Side-chain substitutions in a nanobody against D-arabinose 5-phosphate isomerase

A phenylalanine on one of the target's helices was the landmark of this site, offering its aromatic ring to the binder's first loop. The target was D-arabinose 5-phosphate isomerase from Gammaproteobacteria, or possibly one domain of it, and the binder was a 121-residue nanobody. All structures and outcomes were computed rather than measured, so real binding may differ.

Target sequence: MPLPSRCWKPAVFTAEDFALSHPGGALGRKLLLRVNDIMHTGDEIPHVGLEATLRDALLEITRKNLGMTAICDDEMNIIGIFTDGDLRRVFDTGIDMRNASIAEVMTRGGIRIRPGTLAVDALNLMQSRHITCVLVADGDRLVGVIHMHDLLRAGVV

Starting binder: AVQLQASGGGFVQPGGSLRLSCAASGFTISISFMGWFRQAPGKEREFVSSIFVLIDVINYADSVKGRFTISRDNSKNTVYLQMNSLRAEDTATYYCAKKDFGAGPDDYHYWGQGTQVTVSS

In silico complex, binder last:
Amino acid sequence: MPLPSRCWKPAVFTAEDFALSHPGGALGRKLLLRVNDIMHTGDEIPHVGLEATLRDALLEITRKNLGMTAICDDEMNIIGIFTDGDLRRVFDTGIDMRNASIAEVMTRGGIRIRPGTLAVDALNLMQSRHITCVLVADGDRLVGVIHMHDLLRAGVV
Amino acid sequence: AVQLQASGGGFVQPGGSLRLSCAASGFTISISFMGWFRQAPGKEREFVSSIFVLIDVINYADSVKGRFTISRDNSKNTVYLQMNSLRAEDTATYYCAKKDFGAGPDDYHYWGQGTQVTVSS
């Protein structure tokens, strides 16, 4: 059965767990970090338009080095996402990858959080949904991307 | 299980050439990042070259640009490193590695056994 139909797994990473795992006096400040303090913004955001080819998307993913790209309209509204898991899936179907459009193979939608989300809550979301990268949105508009490595670098994990 | 078998090392005079091979099993190189690294005794392991096989995105360390060429043969599930104009400082154990698509730039998690390259005048 799909994991979501089993229900979400409880987040096991509490503020107390976080405090016990981090020596020294900086733990309180790290519990207050928000996604917009550490996320990738601007030119660092991997994104392509709906008219992009799969090859264009793979080049964007490689250049920005975050393991995924968003697919956006001309106003940066999120339409979809394409990840390493999606590449594995598409490869296994035998589709002609040289000529595929990103619109044919992307996952529509995508998990997103707000810029004001606490970094520890983003970590818990990544763990519960088994993902390593999350879109940061203001309404429908993509404003950033955050990766598990960004959380590690900031000391959240 | 992911396995990487590096081979083709040996003894060569300065200015000579060697071709290393990395045979992969347990995964297809077609959609993978594959890399070559080297480590001389007493030194840290250093990046040599990488390829994202699907679209042939290739990188080289500055110290080997113009002398080394990474390539692949998908039918043999194998990556190669052609090393030309070899120098004494190229002496090292050479390792083949695989990074999952989407991992960070230095997050090579799967490593083969090394093959020794010795360049001696």
């Amino acid at each position: 059965m799909p994991l979501p139909s089993r229900c979400w797994k409880p987040a096991v990473f509490t503020a107390e767990d976080f405090a016990l795992s981090h020596p020294g006096g900086a733990l309180g400040r790290k519990l207050l970090l928000r996604v917009n303090d550490i996320m990738h913004t601007g030119d660092e955001i991997p994104h392509v338009g709906l008219e992009a080819t799969l090859r264009d998307a793979l080049l964007e993913i490689t250049r920005k080095n975050l393991g995924m790209t968003a697919i956006c309209d001309d106003e940066m509204n999120i339409i979809g996402i394409f990840t390493d898991g999606d590449l594995r899936r598409v490869f296994d179907t035998g589709i002609d990858m040289r000529n595929a459009s990103i619109a044919e193979v992307m996952t529509r939608g995508g998990i997103r959080i707000r810029p004001g989300t606490l970094a520890v809550d983003a970590l818990n979301l990544m763990q519960s949904r088994h993902i390593t990268c999350v879109l940061v949105a203001d309404g429908d508009r993509l404003v950033g991307v955050i990766h598990m490595h960004d959380l590690l670098r900031a000391g959240v994990v | 299980a992911v396995q990487l078998q590096a081979s083709g090392g040996g003894f060569v005079q300065p200015g000579g050439s060697l071709r290393l091979s990395c045979a992969a099993s347990g995964f297809t190189i077609s959609i993978s990042f594959m890399g070559w690294f080297r480590q001389a005794p007493g030194k840290e392991r250093e990046f040599v070259s990488s390829i994202f096989v699907l679209i042939d995105v290739i990188n080289y360390a500055d110290s080997v640009k113009g002398r080394f060429t990474i390539s692949r043969d998908n039918s043999k599930n194998t990556v190669y490193l052609q090393m030309n104009s070899l120098r004494a400082e190229d002496t090292a154990t050479y390792y083949c590695a695989k990074k999952d698509f989407g991992a960070g730039p230095d997050d090579y998690h799967y490593w083969g056994q090394g093959t020794q390259v010795t360049v001696s005048s």

Residues were numbered sequentially along each chain, not by an antibody scheme. Of the binder's three binding loops, CDR1 initially set Thr28, Ser30 and Ile31 against the landmark, target Phe91. CDR2 lay along the target helix bearing Leu58, and CDR3 reached target residues including Asp84 and His149.

1. The first mutant changed glycine 102 to serine in CDR3, where the glycine had only grazed target Leu66, Gly67, Asp84 and His147. Engineered into the starting binder, the substitution tightened predicted binding, and this mutant became the running best. Ser102 formed a hydrogen bond to target Asp84, which probably outweighed the packing lost between binder Ser30 and target Phe91, and between binder Ile31 and target Arg88.

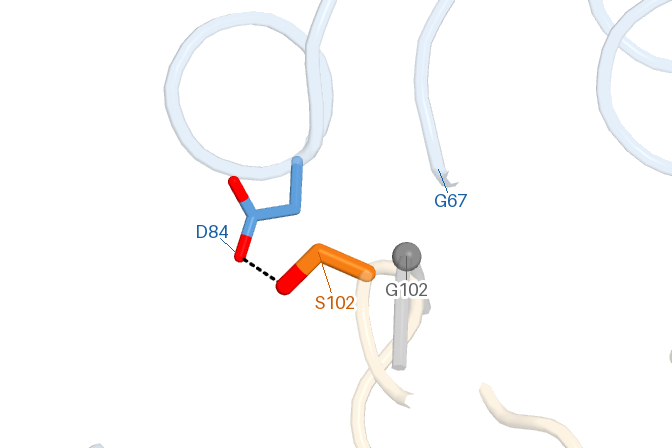
Glycine 102 (gray) to serine (orange) near target Gly67 and Asp84 (blue), with the old binder laid onto the new pose. Each close-up shows one of several predicted models, with close polar atoms joined by dashes; the discussion ignores those that don't recur across predictions.

2. Changing binder serine 102 to tyrosine replaced the side chain bonded to target Asp84. This made predicted binding weaker, so serine stayed. Tyr102 rested against Asp84 without the hydrogen bond. Binder Ser30 and Ile31 regained their lost contacts, but binder Lys98 came close to target Arg88. The missing bond and the neighboring positive charges may both have hurt.

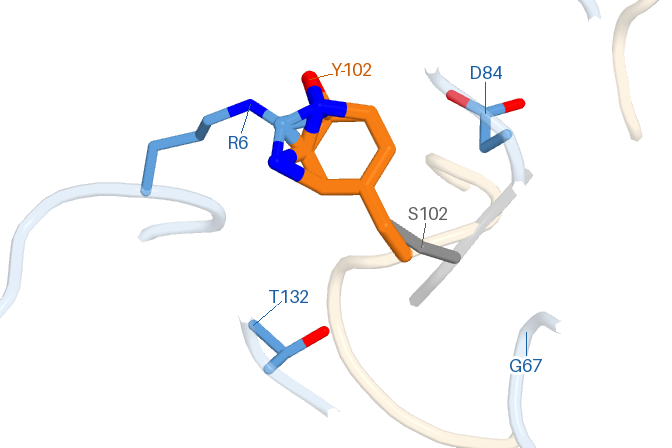
Serine 102 to tyrosine, with target Arg6, Gly67, Asp84 and Thr132.

3. Next came proline 105 to asparagine, at a position resting against target Asn65. This CDR3 substitution weakened modelled binding and was dropped. The mutant could not be placed reliably on the target, leaving its contacts unknown. Proline restricts the backbone, so it may have held the loop in a useful shape.

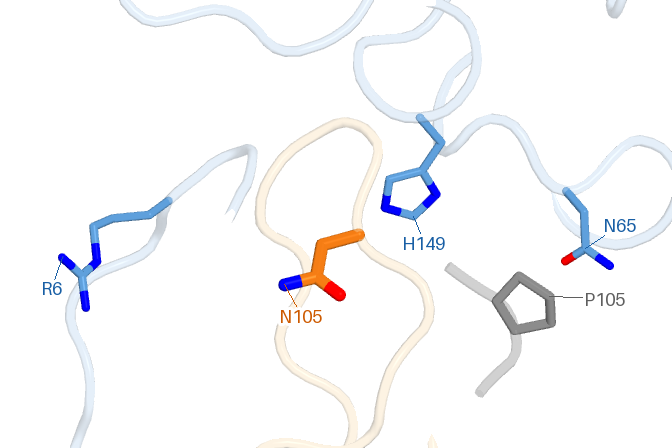
Proline 105 to asparagine, laid onto the earlier design's pose, with target Arg6, Asn65 and His149.

4. Binder proline 105 to glutamine put a longer amide in place of the ring that touched target Asn65. If introduced, it was expected to weaken binding, so proline remained. Again no dependable pose emerged. Two amides of different reach had fared alike, which suggested that the ring itself mattered.

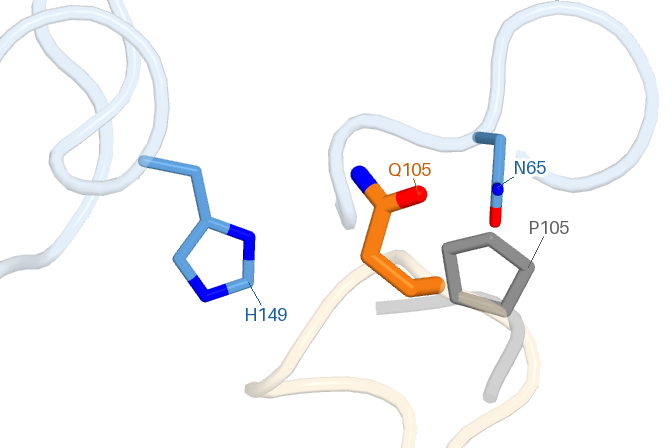
Proline 105 to glutamine, with target Asn65 and His149.

5. Phenylalanine 101 to leucine altered a CDR3 residue nestled among target Leu58, Ile61, Thr83, Asp84 and Leu87. By prediction, it left the binder holding the target more tightly, and it was carried forward. Leu101 packed only against target Ile61 and Asp84, while binder Lys98 and Asp100 approached the like charges of target Arg88 and Asp84, respectively. These contacts did not explain the gain, though a smaller hydrophobic group may have fitted more comfortably.

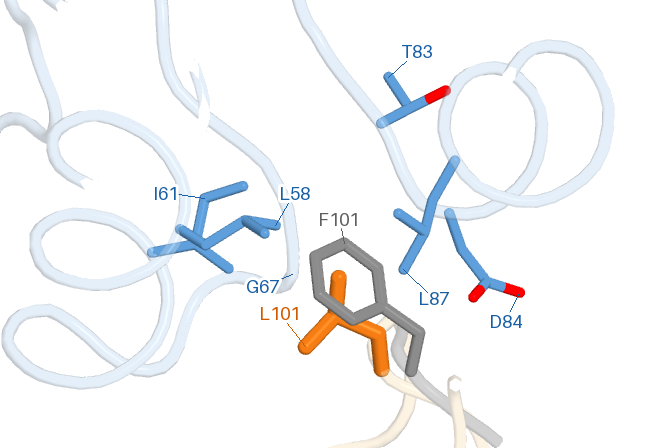
Phenylalanine 101 to leucine, with target Leu58, Ile61, Gly67, Thr83, Asp84 and Leu87.

6. In CDR1, serine 30 to leucine replaced a residue that now only brushed target Phe91. Built into the running best, the substitution tightened computed binding and was kept. Leu30 lay against the ring, probably covering it better than a small polar group could. Binder Phe33 also gained contact with target Thr62, and binder Lys98 no longer crowded target Arg88.

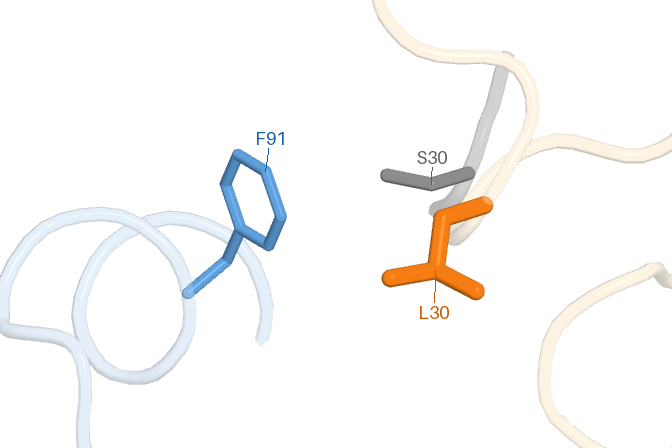
Serine 30 to leucine, beside target Phe91.

7. Binder leucine 30 to tyrosine exchanged that aliphatic partner of target Phe91 for an aromatic one. It made predicted binding little different, and leucine stayed. Tyr30 still met Phe91, and binder Ile31 picked up target Met97. Apparently either kind of nonpolar surface could serve against the ring.

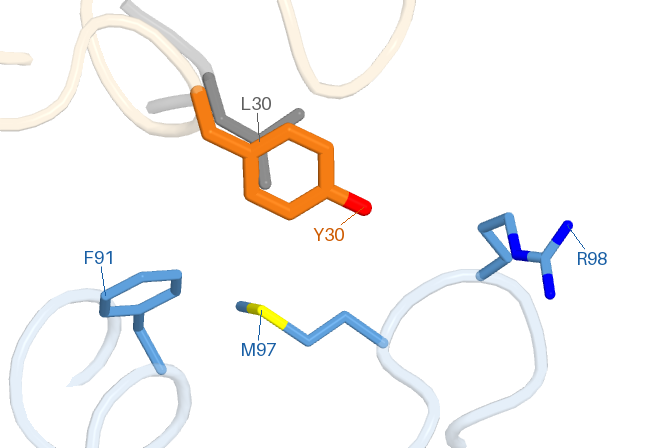
Leucine 30 to tyrosine, with target Phe91, Met97 and Arg98.

8. A double mutant combined isoleucine 55 to arginine in CDR2 with leucine 101 to tyrosine in CDR3. The isoleucine had touched target Arg55, Leu58 and Leu59, and the leucine target Ile61 and Asp84. This pair of substitutions greatly weakened predicted binding and was discarded. No trustworthy pose resulted. The new arginine may have been repelled by target Arg55, or the tyrosine may have been too bulky, but their effects could not be separated.

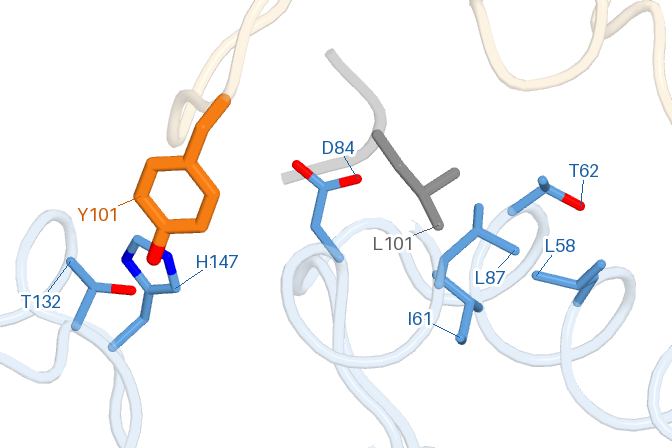
Leucine 101 to tyrosine, laid onto the earlier design's pose, with target residues including Leu58, Ile61, Asp84 and Leu87.

9. Leucine 54 to proline changed a CDR2 residue that leaned on target Leu58. If it was introduced, binding was expected to stay about the same, and the running best stood. Pro54 only skimmed target Leu58, Leu87 and Met97, but binder Leu101 gained packing against target Leu87, perhaps in compensation.

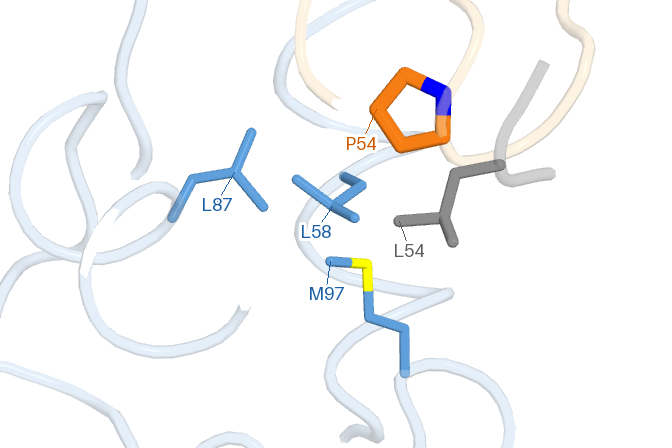
Leucine 54 to proline, with target Leu58, Leu87 and Met97.

10. In CDR3, aspartate 100 to tyrosine removed a negative charge lying near target Asp84. In the model, this left the binder holding on about as tightly, and it was not adopted. Tyr100 made scant contact with Asp84. The repulsion had presumably cost little, and the new ring found little to rest on.

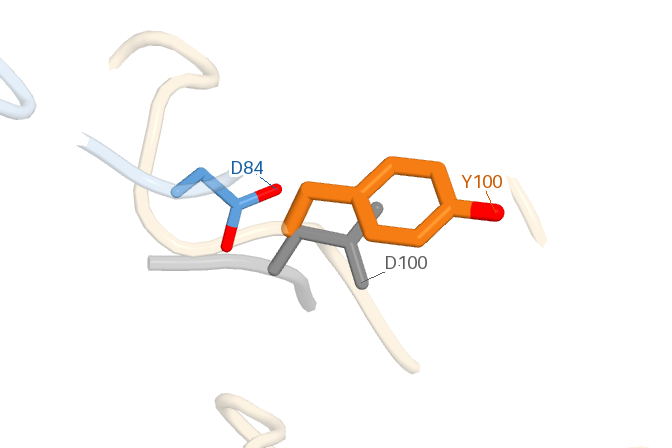
Aspartate 100 to tyrosine, beside target Asp84.

11. Binder leucine 30 to arginine put a charge on a position touching target Phe91. Engineered into the running best, it loosened predicted binding and was set aside. Arg30 still lay against the ring, so the contacts alone gave no explanation. Together with serine, leucine and tyrosine, it suggested a preference for a sizeable, uncharged side chain.

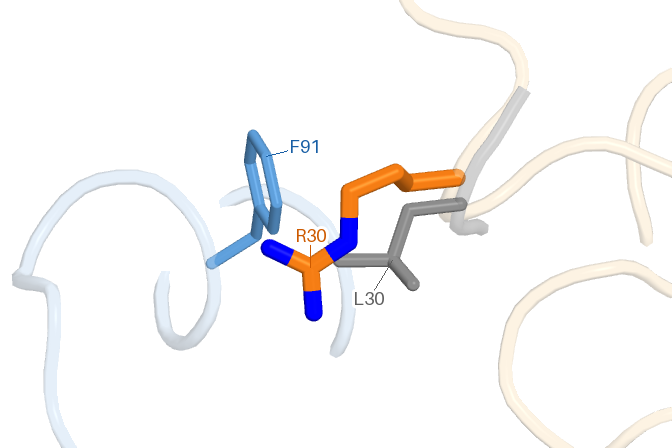
Leucine 30 to arginine, beside target Phe91.

12. Binder leucine 54 to methionine swapped the branched side chain on target Leu58 for a flexible one. It made computed binding essentially no different, so leucine remained. Met54 reached both target Leu58 and Met97, but the cost of ordering a flexible chain may have offset the added contact.

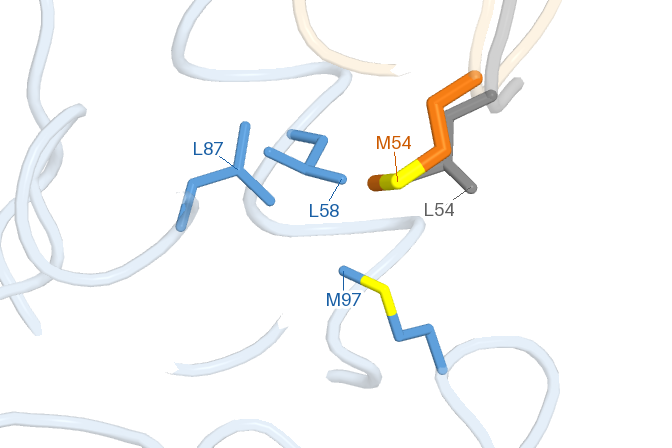
Leucine 54 to methionine, with target Leu58, Leu87 and Met97.

13. Isoleucine 31 to tyrosine enlarged a CDR1 residue seated against target Leu87, Arg88 and Phe91. This aromatic substitution sharply weakened predicted binding and was rejected. Tyr31 kept the same partners, but binder Thr28 lost its contact with target Phe91. The larger ring may have pushed the loop out of position, although the contacts only partly accounted for so large a drop.

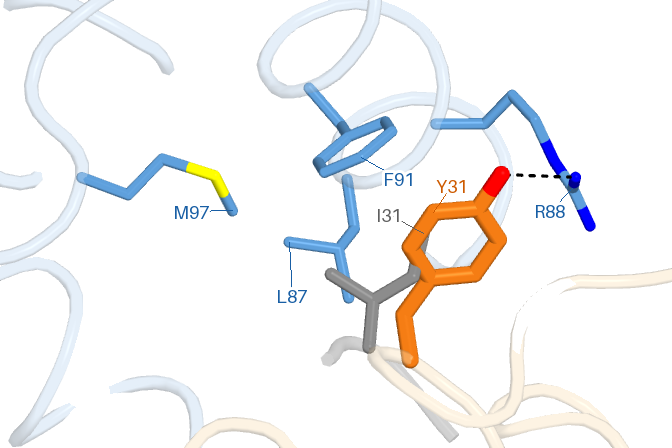
Isoleucine 31 to tyrosine, with target Leu87, Arg88, Phe91 and Met97.

14. Binder leucine 54 to aspartate made the neighbor of target Leu58 acidic. If introduced, it was expected to weaken binding severely, and it went no further. The mutant had no reliable placement. A carboxylate near target Leu58, Leu87 and Met97 would probably have shed water without finding a polar partner.

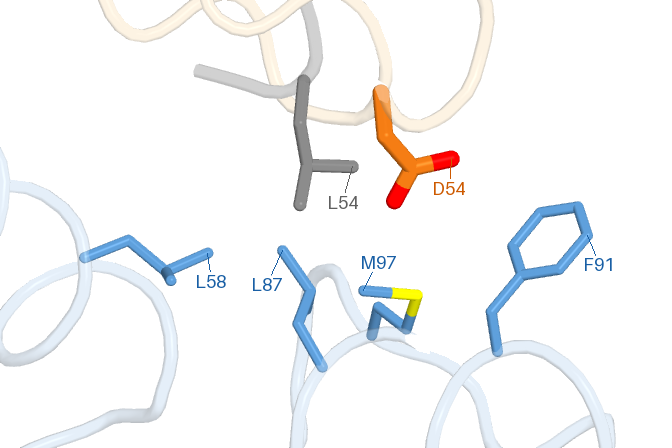
Leucine 54 to aspartate, with target Leu58, Leu87, Phe91 and Met97.

15. Another double mutant paired leucine 54 to isoleucine with serine 102 to glycine. Binder Leu54 had rested on target Leu58, while binder Ser102, no longer hydrogen bonded, only grazed target Gly67, Asp84 and His147. By prediction, the pair left the binder gripping more tightly, and both were kept. Ile54 packed against target Leu58 and Met97, Gly102 made only glancing contacts, and binder Leu101 gained target Leu87. Snugger hydrophobic packing was a plausible cause, but neither substitution could be credited alone.

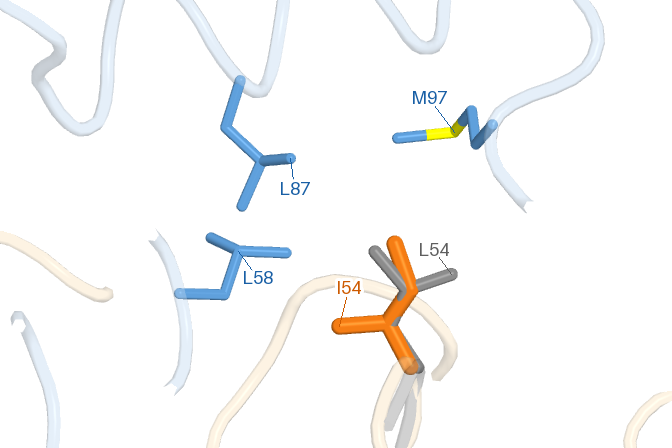
Leucine 54 to isoleucine near target Leu58, Leu87 and Met97, with the old binder laid onto the new pose.

This last mutant was the overall best, with predicted binding far better than that of the start and a moderately confident interface. It differed from the start by Leu30, Ile54 and Leu101, since position 102 had returned to glycine.

Final binder: AVQLQASGGGFVQPGGSLRLSCAASGFTILISFMGWFRQAPGKEREFVSSIFVIIDVINYADSVKGRFTISRDNSKNTVYLQMNSLRAEDTATYYCAKKDLGAGPDDYHYWGQGTQVTVSS

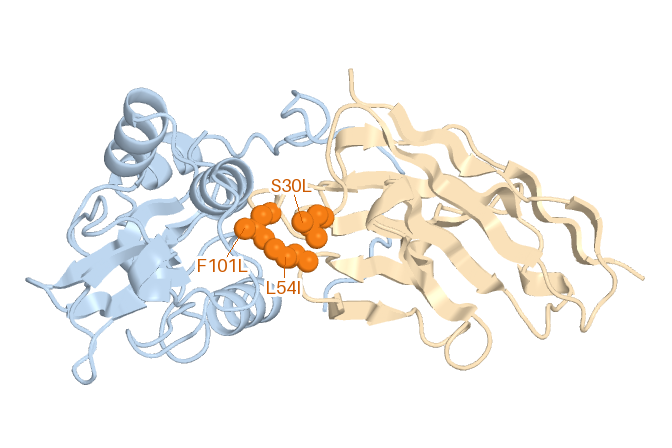
The final complex, with the target pale blue, the binder pale orange and the side chains that differ from the start as orange spheres.

The predictions favored a largely hydrophobic interface of medium-sized side chains. Binder Thr28, Leu30 and Ile31 gathered around target Phe91, with leucine or tyrosine suiting position 30 and isoleucine suiting 31. Binder Phe33, Phe52, Ile54 and Ile55 covered the target helix from Arg55 to Thr62, and position 54 tolerated several nonpolar shapes. Binder Leu101, preferred over phenylalanine, met target Ile61, Asp84 and Leu87, while binder Pro105 rested on target Asn65. Hydrogen bonds joined the backbone of binder Ile55 to target Arg55, and binder Asp107 to target His149.

The predictions also favored a small residue at binder position 102. They argued against arginine at 30, aspartate at 54, tyrosine at 31 or 102, an amide in place of Pro105, and arginine at 55 combined with tyrosine at 101.